Engineer: The target is amicyanin: MAMGSLMTSLQLPLLLALLWAGNGLASAADHQITITGMKFRSPPAELHFGDVIVWRNDDIFTHTATARDTSFDIDLPAKSEGRMTLSQAGAVDFYCRFHPAVTGKLDVRP

The starting nanobody, numbered sequentially, is: DVQLQESGGGLVQAGGSLRLSCAASGSLLGFKQVGWWRQAPGKEREFVARIIDGVDIELADSVKGRFTISIDSAENTLALQMNRLKPEDTAVYYCFALNNFPYWGQGTQVTVSS

Backbone model:
């Protein structure tokens, strides 16, 4: 009585189920503020200390984002971007130095 | 790394004058803005004066006609000439220099007695 058992190892495809555990910790977020038509467009999301503002100038004019409290002054050449980390909580009014009627406000939560 | 050092503060009688100076380790004409803020005890900081792009001067309404601001490019110092001083001008005066973000001095005390 010959018992031939050929064990074929069933190789599961190594589909590493990359269970990306979601990041459990809050991280800094990017918020885009765009200048179009001589107007700052505020982001819809709440701003927090440590977040990043991505200033984007979609106008053909040079603008600035200039804080009235002297906390920042960012040059924004036409069709350019600039990044700014929010390093202070609170409210700040800002404007364009070349077009002072072009205004906006940041309200930064802790 | 820019360092700012104020000088010229002190005690003065109402109606008197003081000249504040701010020495900078980098060229003051290279900043987007340079100027002065002040803070009286128990009050929020208050804008005083600035020079924008080396040429445009802005003064707070409360100091117009009494204060003048200037840069001495040869000495690389920012000056605030304060005339007809009032007790309400009593504060710590802070020099600033602003590119994207500000550099601040440590402040100099101005006290105006009545």
């Amino acid at each position: 009585m010959a018992m031939g058992s050929l064990m074929t190892s069933l190789q599961l495809p190594l589909l590493l189920a990359l269970l990306w555990a979601g990041n459990g910790l809050a991280s800094a977020a990017d918020h885009q503020i765009t200048i179009t038509g001589m107007k700052f467009r505020s982001p819809p999301a709440e701003l927090h200390f440590g977040d990043v503002i991505v200033w984007r100038n979609d106008d053909i004019f040079t603008h600035t984002a200039t804080a009235r409290d002297t906390s920042f002054d960012i040059d924004l050449p036409a069709k350019s971007e600039g990044r700014m980390t929010l390093s202070q909580a609170g409210a700040v009014d800002f404007y364009c130095r070349f077009h002072p009627a072009v205004t906006g406000k940041l309200d930064v939560r802790p | 790394d820019v360092q700012l050092q104020e000088s010229g503060g002190g005690l003065v009688q109402a109606g008197g004058s003081l000249r504040l100076s701010c020495a900078a380790s980098g060229s003051l004409l290279g900043f987007k803005q340079v100027g002065w803020w002040r803070q009286a005890p128990g009050k929020e900081r208050e804008f005083v004066a600035r020079i924008i792009d080396g040429v445009d001067i802005e003064l707070a309404d409360s100091v117009k006609g009494r204060f003048t601001i200037s840069i001495d490019s040869a000495e690389n110092t920012l000056a605030l000439q304060m005339n007809r001083l009032k007790p309400e001008d009593t504060a710590v005066y802070y020099c600033f220099a602003l590119n994207n973000f500000p550099y601040w001095g440590q402040g100099t005390q101005v006290t105006v007695s009545s």

Analyst: All structures and binding outcomes here are computer predictions, not measurements.

Engineer: What does L98→I do in the binder's CDR3?

Analyst: L98 rests against target T70, F72 and D73. The mutant is predicted to bind better and becomes the parent sequence. Isoleucine keeps those neighbours, so its earlier branching probably just fits this surface more snugly.

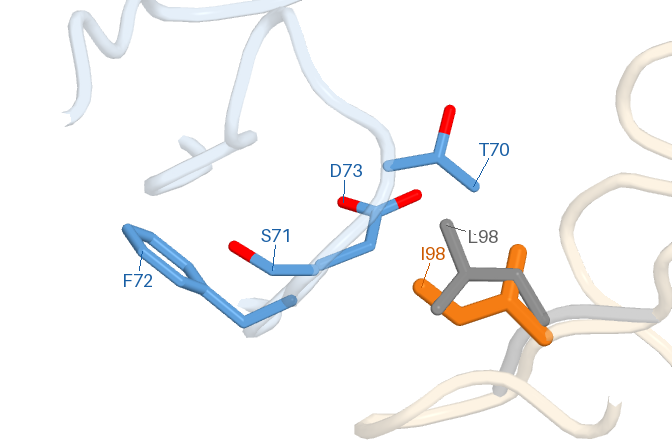
L98→I beside target T70, S71, F72 and D73, with the old side chain gray, the new one orange and target residues blue. Dashes in these pictures mark polar contacts in a single prediction; the text counts only contacts that most of the models share.

Engineer: And R50→Y + I98→T + F101→W?

Analyst: R50, in CDR2, has no steady partner. I98 covers target T70, F72 and D73, while CDR3's F101 meets target F72 and M84. Computed binding drops sharply, and no reliable pose emerges. A polar threonine or bulky tryptophan could spoil the hydrophobic fit, but the effects can't be separated.

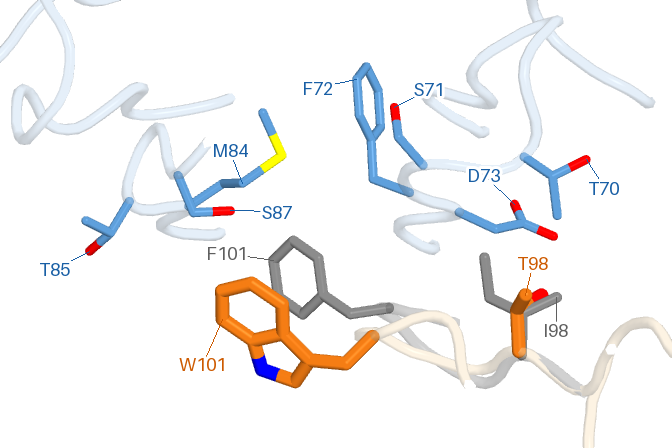
I98→T and F101→W on the parent's pose, near target T70, F72, D73 and M84.

Engineer: What about N99→H in CDR3?

Analyst: N99 only brushes target D73. Predicted affinity is essentially unchanged, so the parent sequence stays. Histidine is just as peripheral, which probably explains the tolerance.

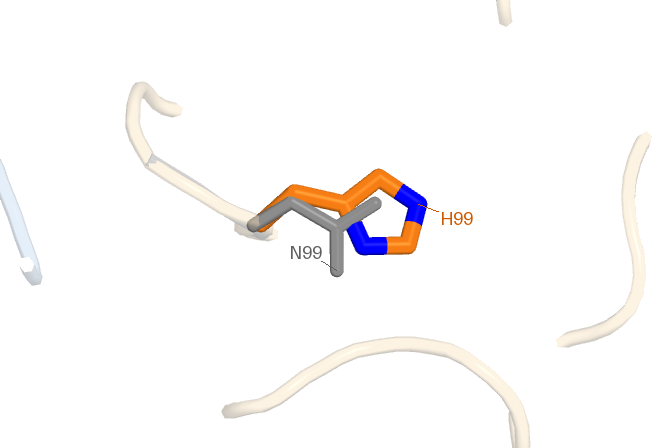
N99→H, with no target residue close enough to draw.

Engineer: How does P102→Q fare?

Analyst: This CDR3 proline sits against target T70 and S71. The modelled interface deteriorates greatly, leaving the placement uncertain. Proline's ring restricts the backbone and offers a compact surface, and flexible glutamine may lose both advantages.

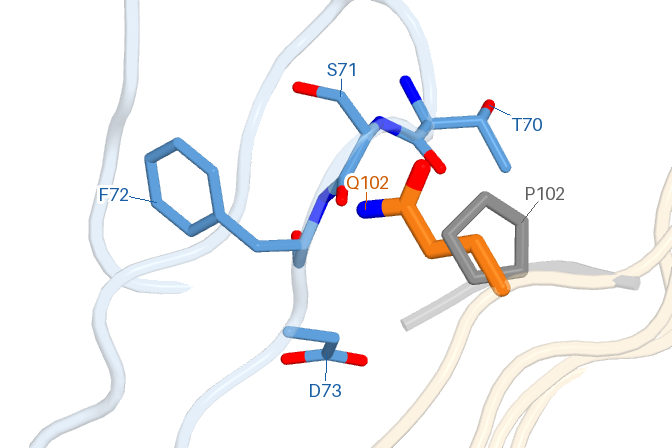
P102→Q on the parent's pose, beside target T70, S71, F72 and D73.

Engineer: And F101→L?

Analyst: F101 lies against target F72 and M84. The mutant is a poorer predicted binder. Leucine only grazes target S71 and F72 and loses M84, suggesting that this patch needs the ring's reach as well as its hydrophobicity.

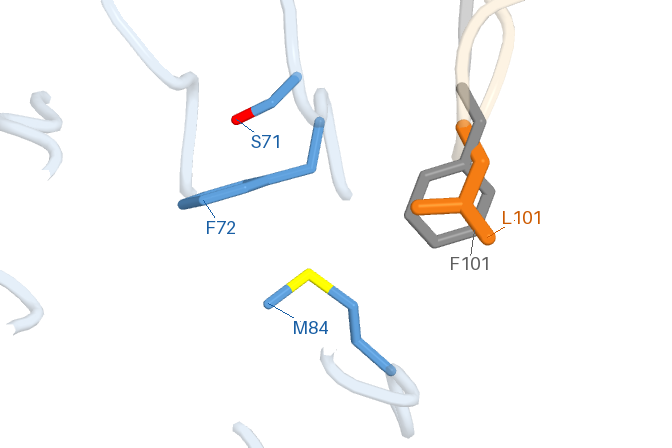
F101→L beside target S71, F72 and M84.

Engineer: What happens with R50→K + D53→E + F96→H?

Analyst: R50 lacks a stable contact, CDR2's D53 now only skims target R97, and CDR3's F96 leans on target T70. Predicted affinity decreases steeply, with no dependable pose. The CDR2 mutations preserve charge, so I suspect the more polar histidine, though it isn't isolated.

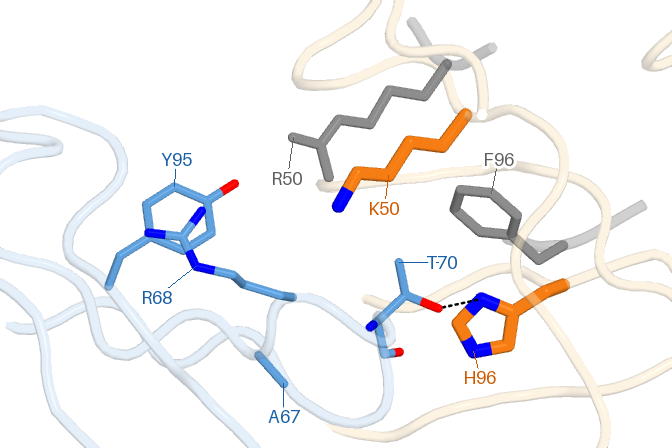
R50→K and F96→H near target A67, R68, T70 and Y95.

Engineer: What about F96→Y alone?

Analyst: Here the ring against target T70 gains a hydroxyl. The mutant is predicted to bind worse. Tyrosine still meets T70, so the contacts don't explain the loss; perhaps the polar group is poorly accommodated.

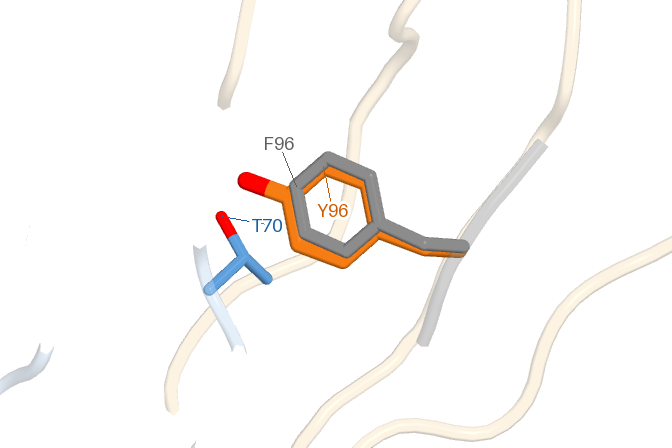
F96→Y beside target T70.

Engineer: And F96→T?

Analyst: That replaces the ring on target T70 with a small polar side chain. Computed binding goes far down, and the pose becomes uncertain. Taken with tyrosine, this suggests the position favors a large, wholly nonpolar side chain.

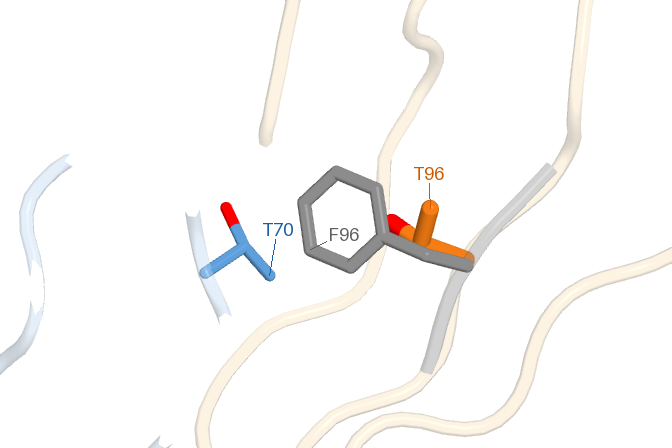
F96→T on the parent's pose, beside target T70.

Engineer: How about R50→K + D53→Q + N99→D?

Analyst: R50 has no consistent partner, D53 skims target R97, and N99 brushes target D73. The modelled interface improves, making this the parent sequence. K50 now grazes target Y95, while Q53 and D99 keep the old faint contacts. These don't explain the gain, and no single mutation can take credit.

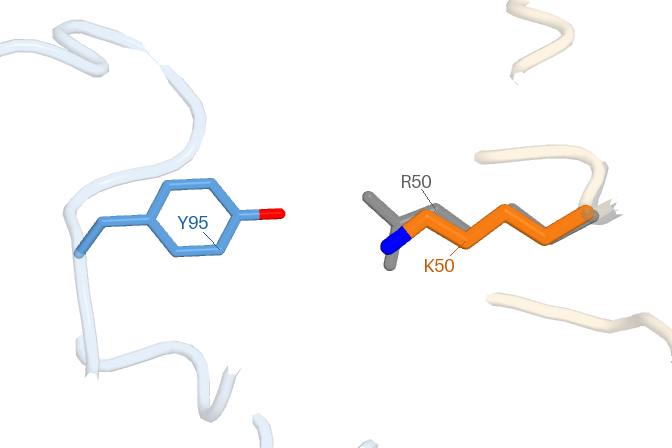
R50→K beside target Y95.

Engineer: What does K32→S + I52→W + F96→H do?

Analyst: CDR1's K32 lies along target D73 and D75, hydrogen-bonding to the former's backbone and forming a salt bridge with the latter. CDR2's I52 grazes target R97, and F96 meets target T70. This is a much poorer predicted binder, without a trustworthy pose. Serine can't form that salt bridge, but either other mutation could also contribute.

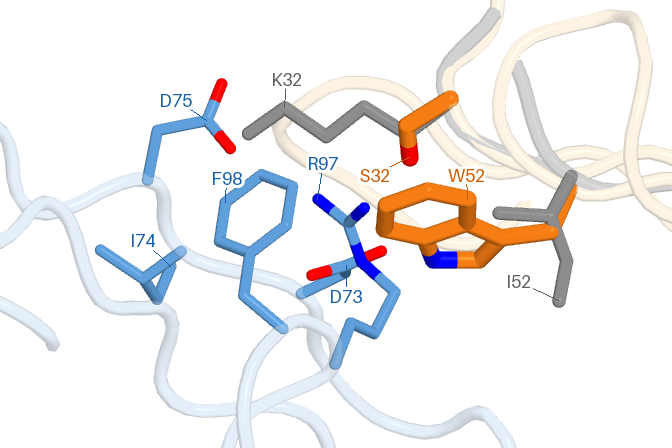
K32→S and I52→W on the parent's pose, near target D73, D75 and R97.

Engineer: And K32→R?

Analyst: K32 holds target D73's backbone and pairs with target D75. Predicted affinity decreases greatly. Arginine retains both interactions but brings its positive charge close to target R97, so repulsion is a plausible cause. Conserving a charge doesn't conserve where it sits.

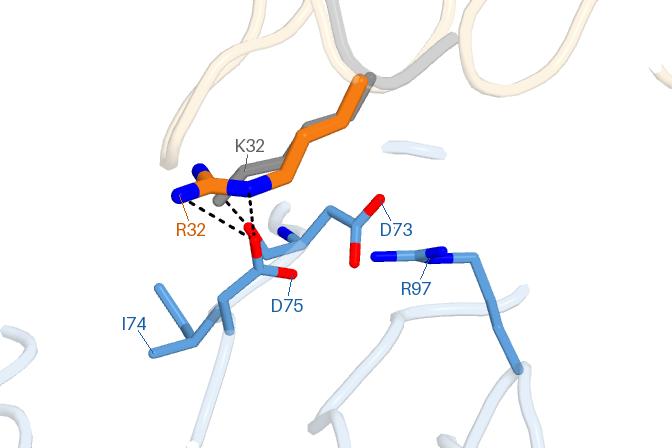
K32→R beside target D73, I74, D75 and R97.

Engineer: What about P102→Y?

Analyst: An aromatic ring replaces the proline against target T70 and S71. The mutant is predicted to bind much worse and can't be placed reliably. Tyrosine may crowd the site, though, like glutamine, it also removes the backbone constraint.

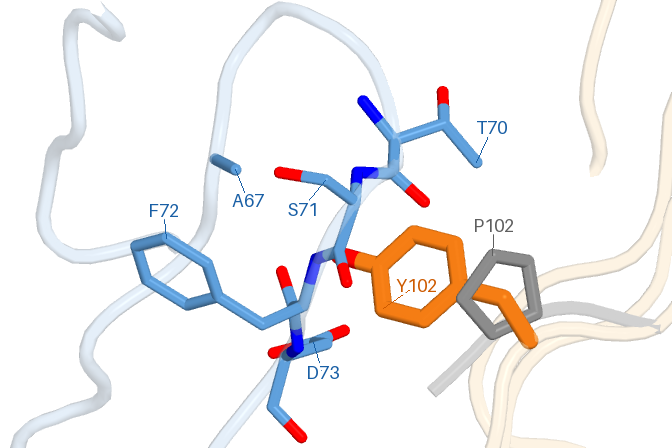
P102→Y on the parent's pose, near target A67, T70, S71, F72 and D73.

Engineer: How does Q33→H fare in CDR1?

Analyst: Q33 hydrogen-bonds to target D73. Computed binding falls a long way, and the pose is doubtful. Histidine can also donate a hydrogen bond, but its stiffer ring probably can't reproduce glutamine's geometry.

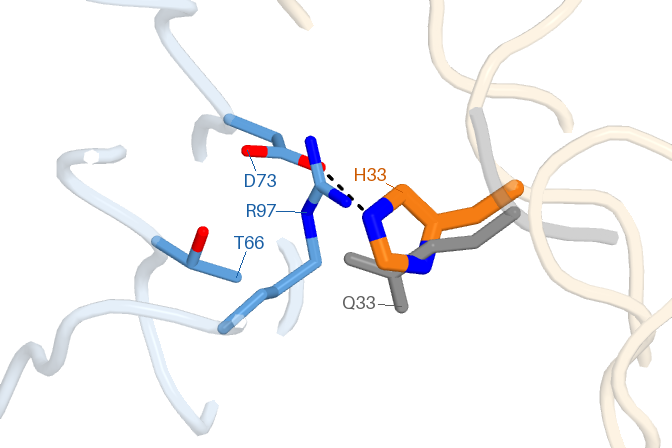
Q33→H near target T66, D73 and R97.

Engineer: And I98→T + F101→I + P102→K?

Analyst: Together, these CDR3 residues cover target T70 through D73, plus M84. The modelled interface deteriorates severely, with no convincing pose. Losing hydrophobic surface and loop rigidity together is a likely reason, but individual shares are unknown.

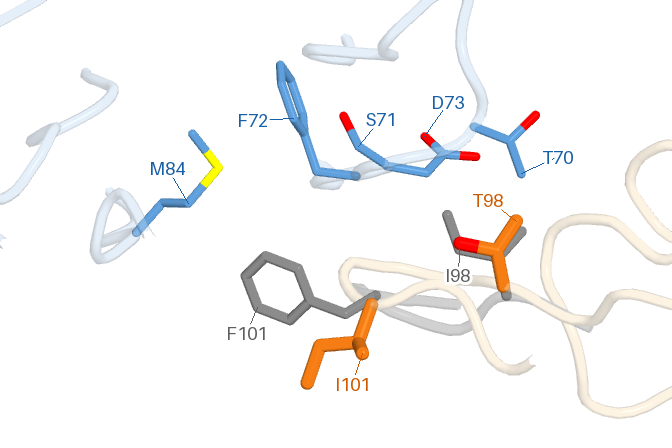
I98→T and F101→I on the parent's pose, near target T70, F72, D73 and M84.

Engineer: What does P102→V give?

Analyst: Valine is close in size to the proline touching target T70 and S71. The result is a far poorer predicted binder whose placement is unclear. Being small and nonpolar seems insufficient, which points to proline's ring itself.

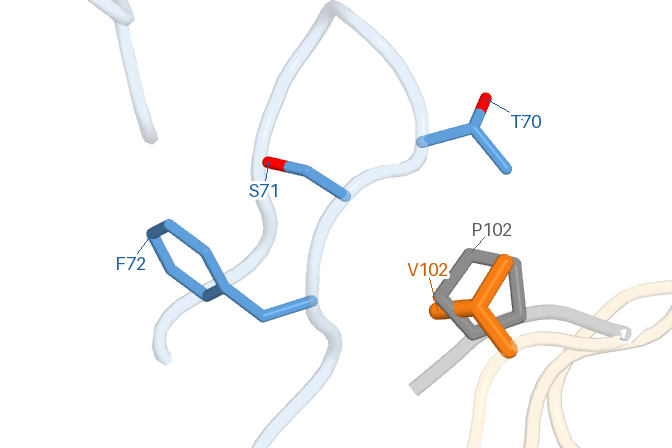
P102→V on the parent's pose, beside target T70, S71 and F72.

Engineer: How about F96→L + F101→Q + P102→T?

Analyst: F96 meets target T70, F101 meets target F72 and M84, and P102 meets target T70 and S71. Predicted affinity plunges, and no pose is credible. Both aromatic rings and the proline go at once, so several losses may combine.

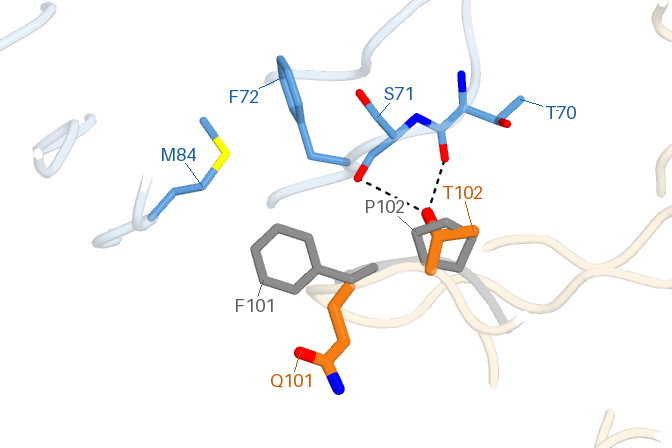
F101→Q and P102→T near target T70, S71, F72 and M84.

Engineer: And P102→T by itself?

Analyst: Only the proline against target T70 and S71 changes. Computed binding goes down heavily, again without a reliable pose. This mutation alone could therefore account for the preceding loss. Glutamine, tyrosine, valine and threonine differ widely, so their shared lack of proline's constraint is the simplest explanation.

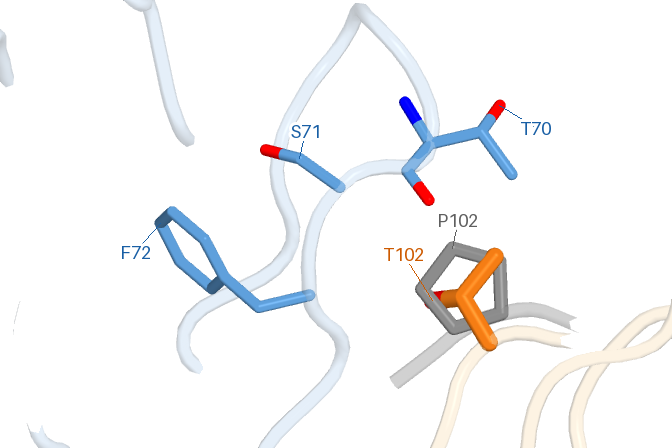
P102→T on the parent's pose, beside target T70, S71 and F72.

Engineer: Which design comes out best overall?

Analyst: The one carrying R50→K + D53→Q + L98→I + N99→D. It is predicted to bind far better than the starting nanobody, although confidence in its modelled interface is only moderate. Its sequence is: DVQLQESGGGLVQAGGSLRLSCAASGSLLGFKQVGWWRQAPGKEREFVAKIIQGVDIELADSVKGRFTISIDSAENTLALQMNRLKPEDTAVYYCFAIDNFPYWGQGTQVTVSS

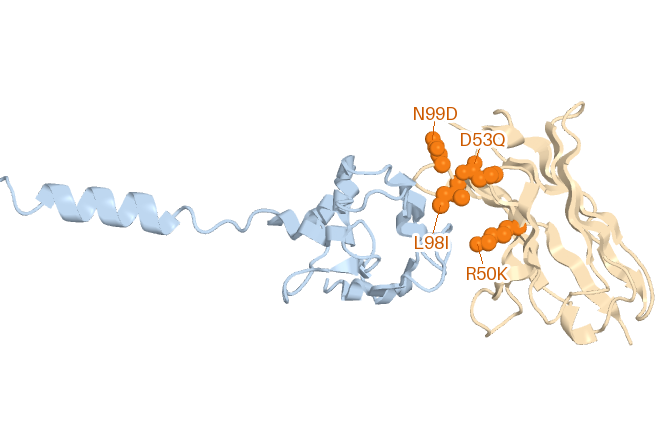
The final complex, with the target pale blue, the binder pale orange and side chains that differ from the start as orange spheres.

Engineer: What does this target want from a binder?

Analyst: The predictions favor close nonpolar cover of target T70 through F72 and M84, alongside precise polar contacts with target D73 and D75. In the binder, that means phenylalanine at 96 and 101, isoleucine over leucine at 98, and proline at 102. CDR1 does best with Q33 bonding to target D73 and K32 pairing with target D75.

Two other binder residues contribute but go untested. Framework W37 rests on target D69 and T70 and hydrogen-bonds to the latter, while N100 touches target I74 and makes a backbone-to-backbone hydrogen bond with target D73.

Peripheral binder positions 50, 53 and 99 appear to leave room for change. The predictions argue against replacing P102, shrinking either phenylalanine, adding polarity at 96, swapping Q33 for histidine, or bringing the positive charge at 32 close to target R97.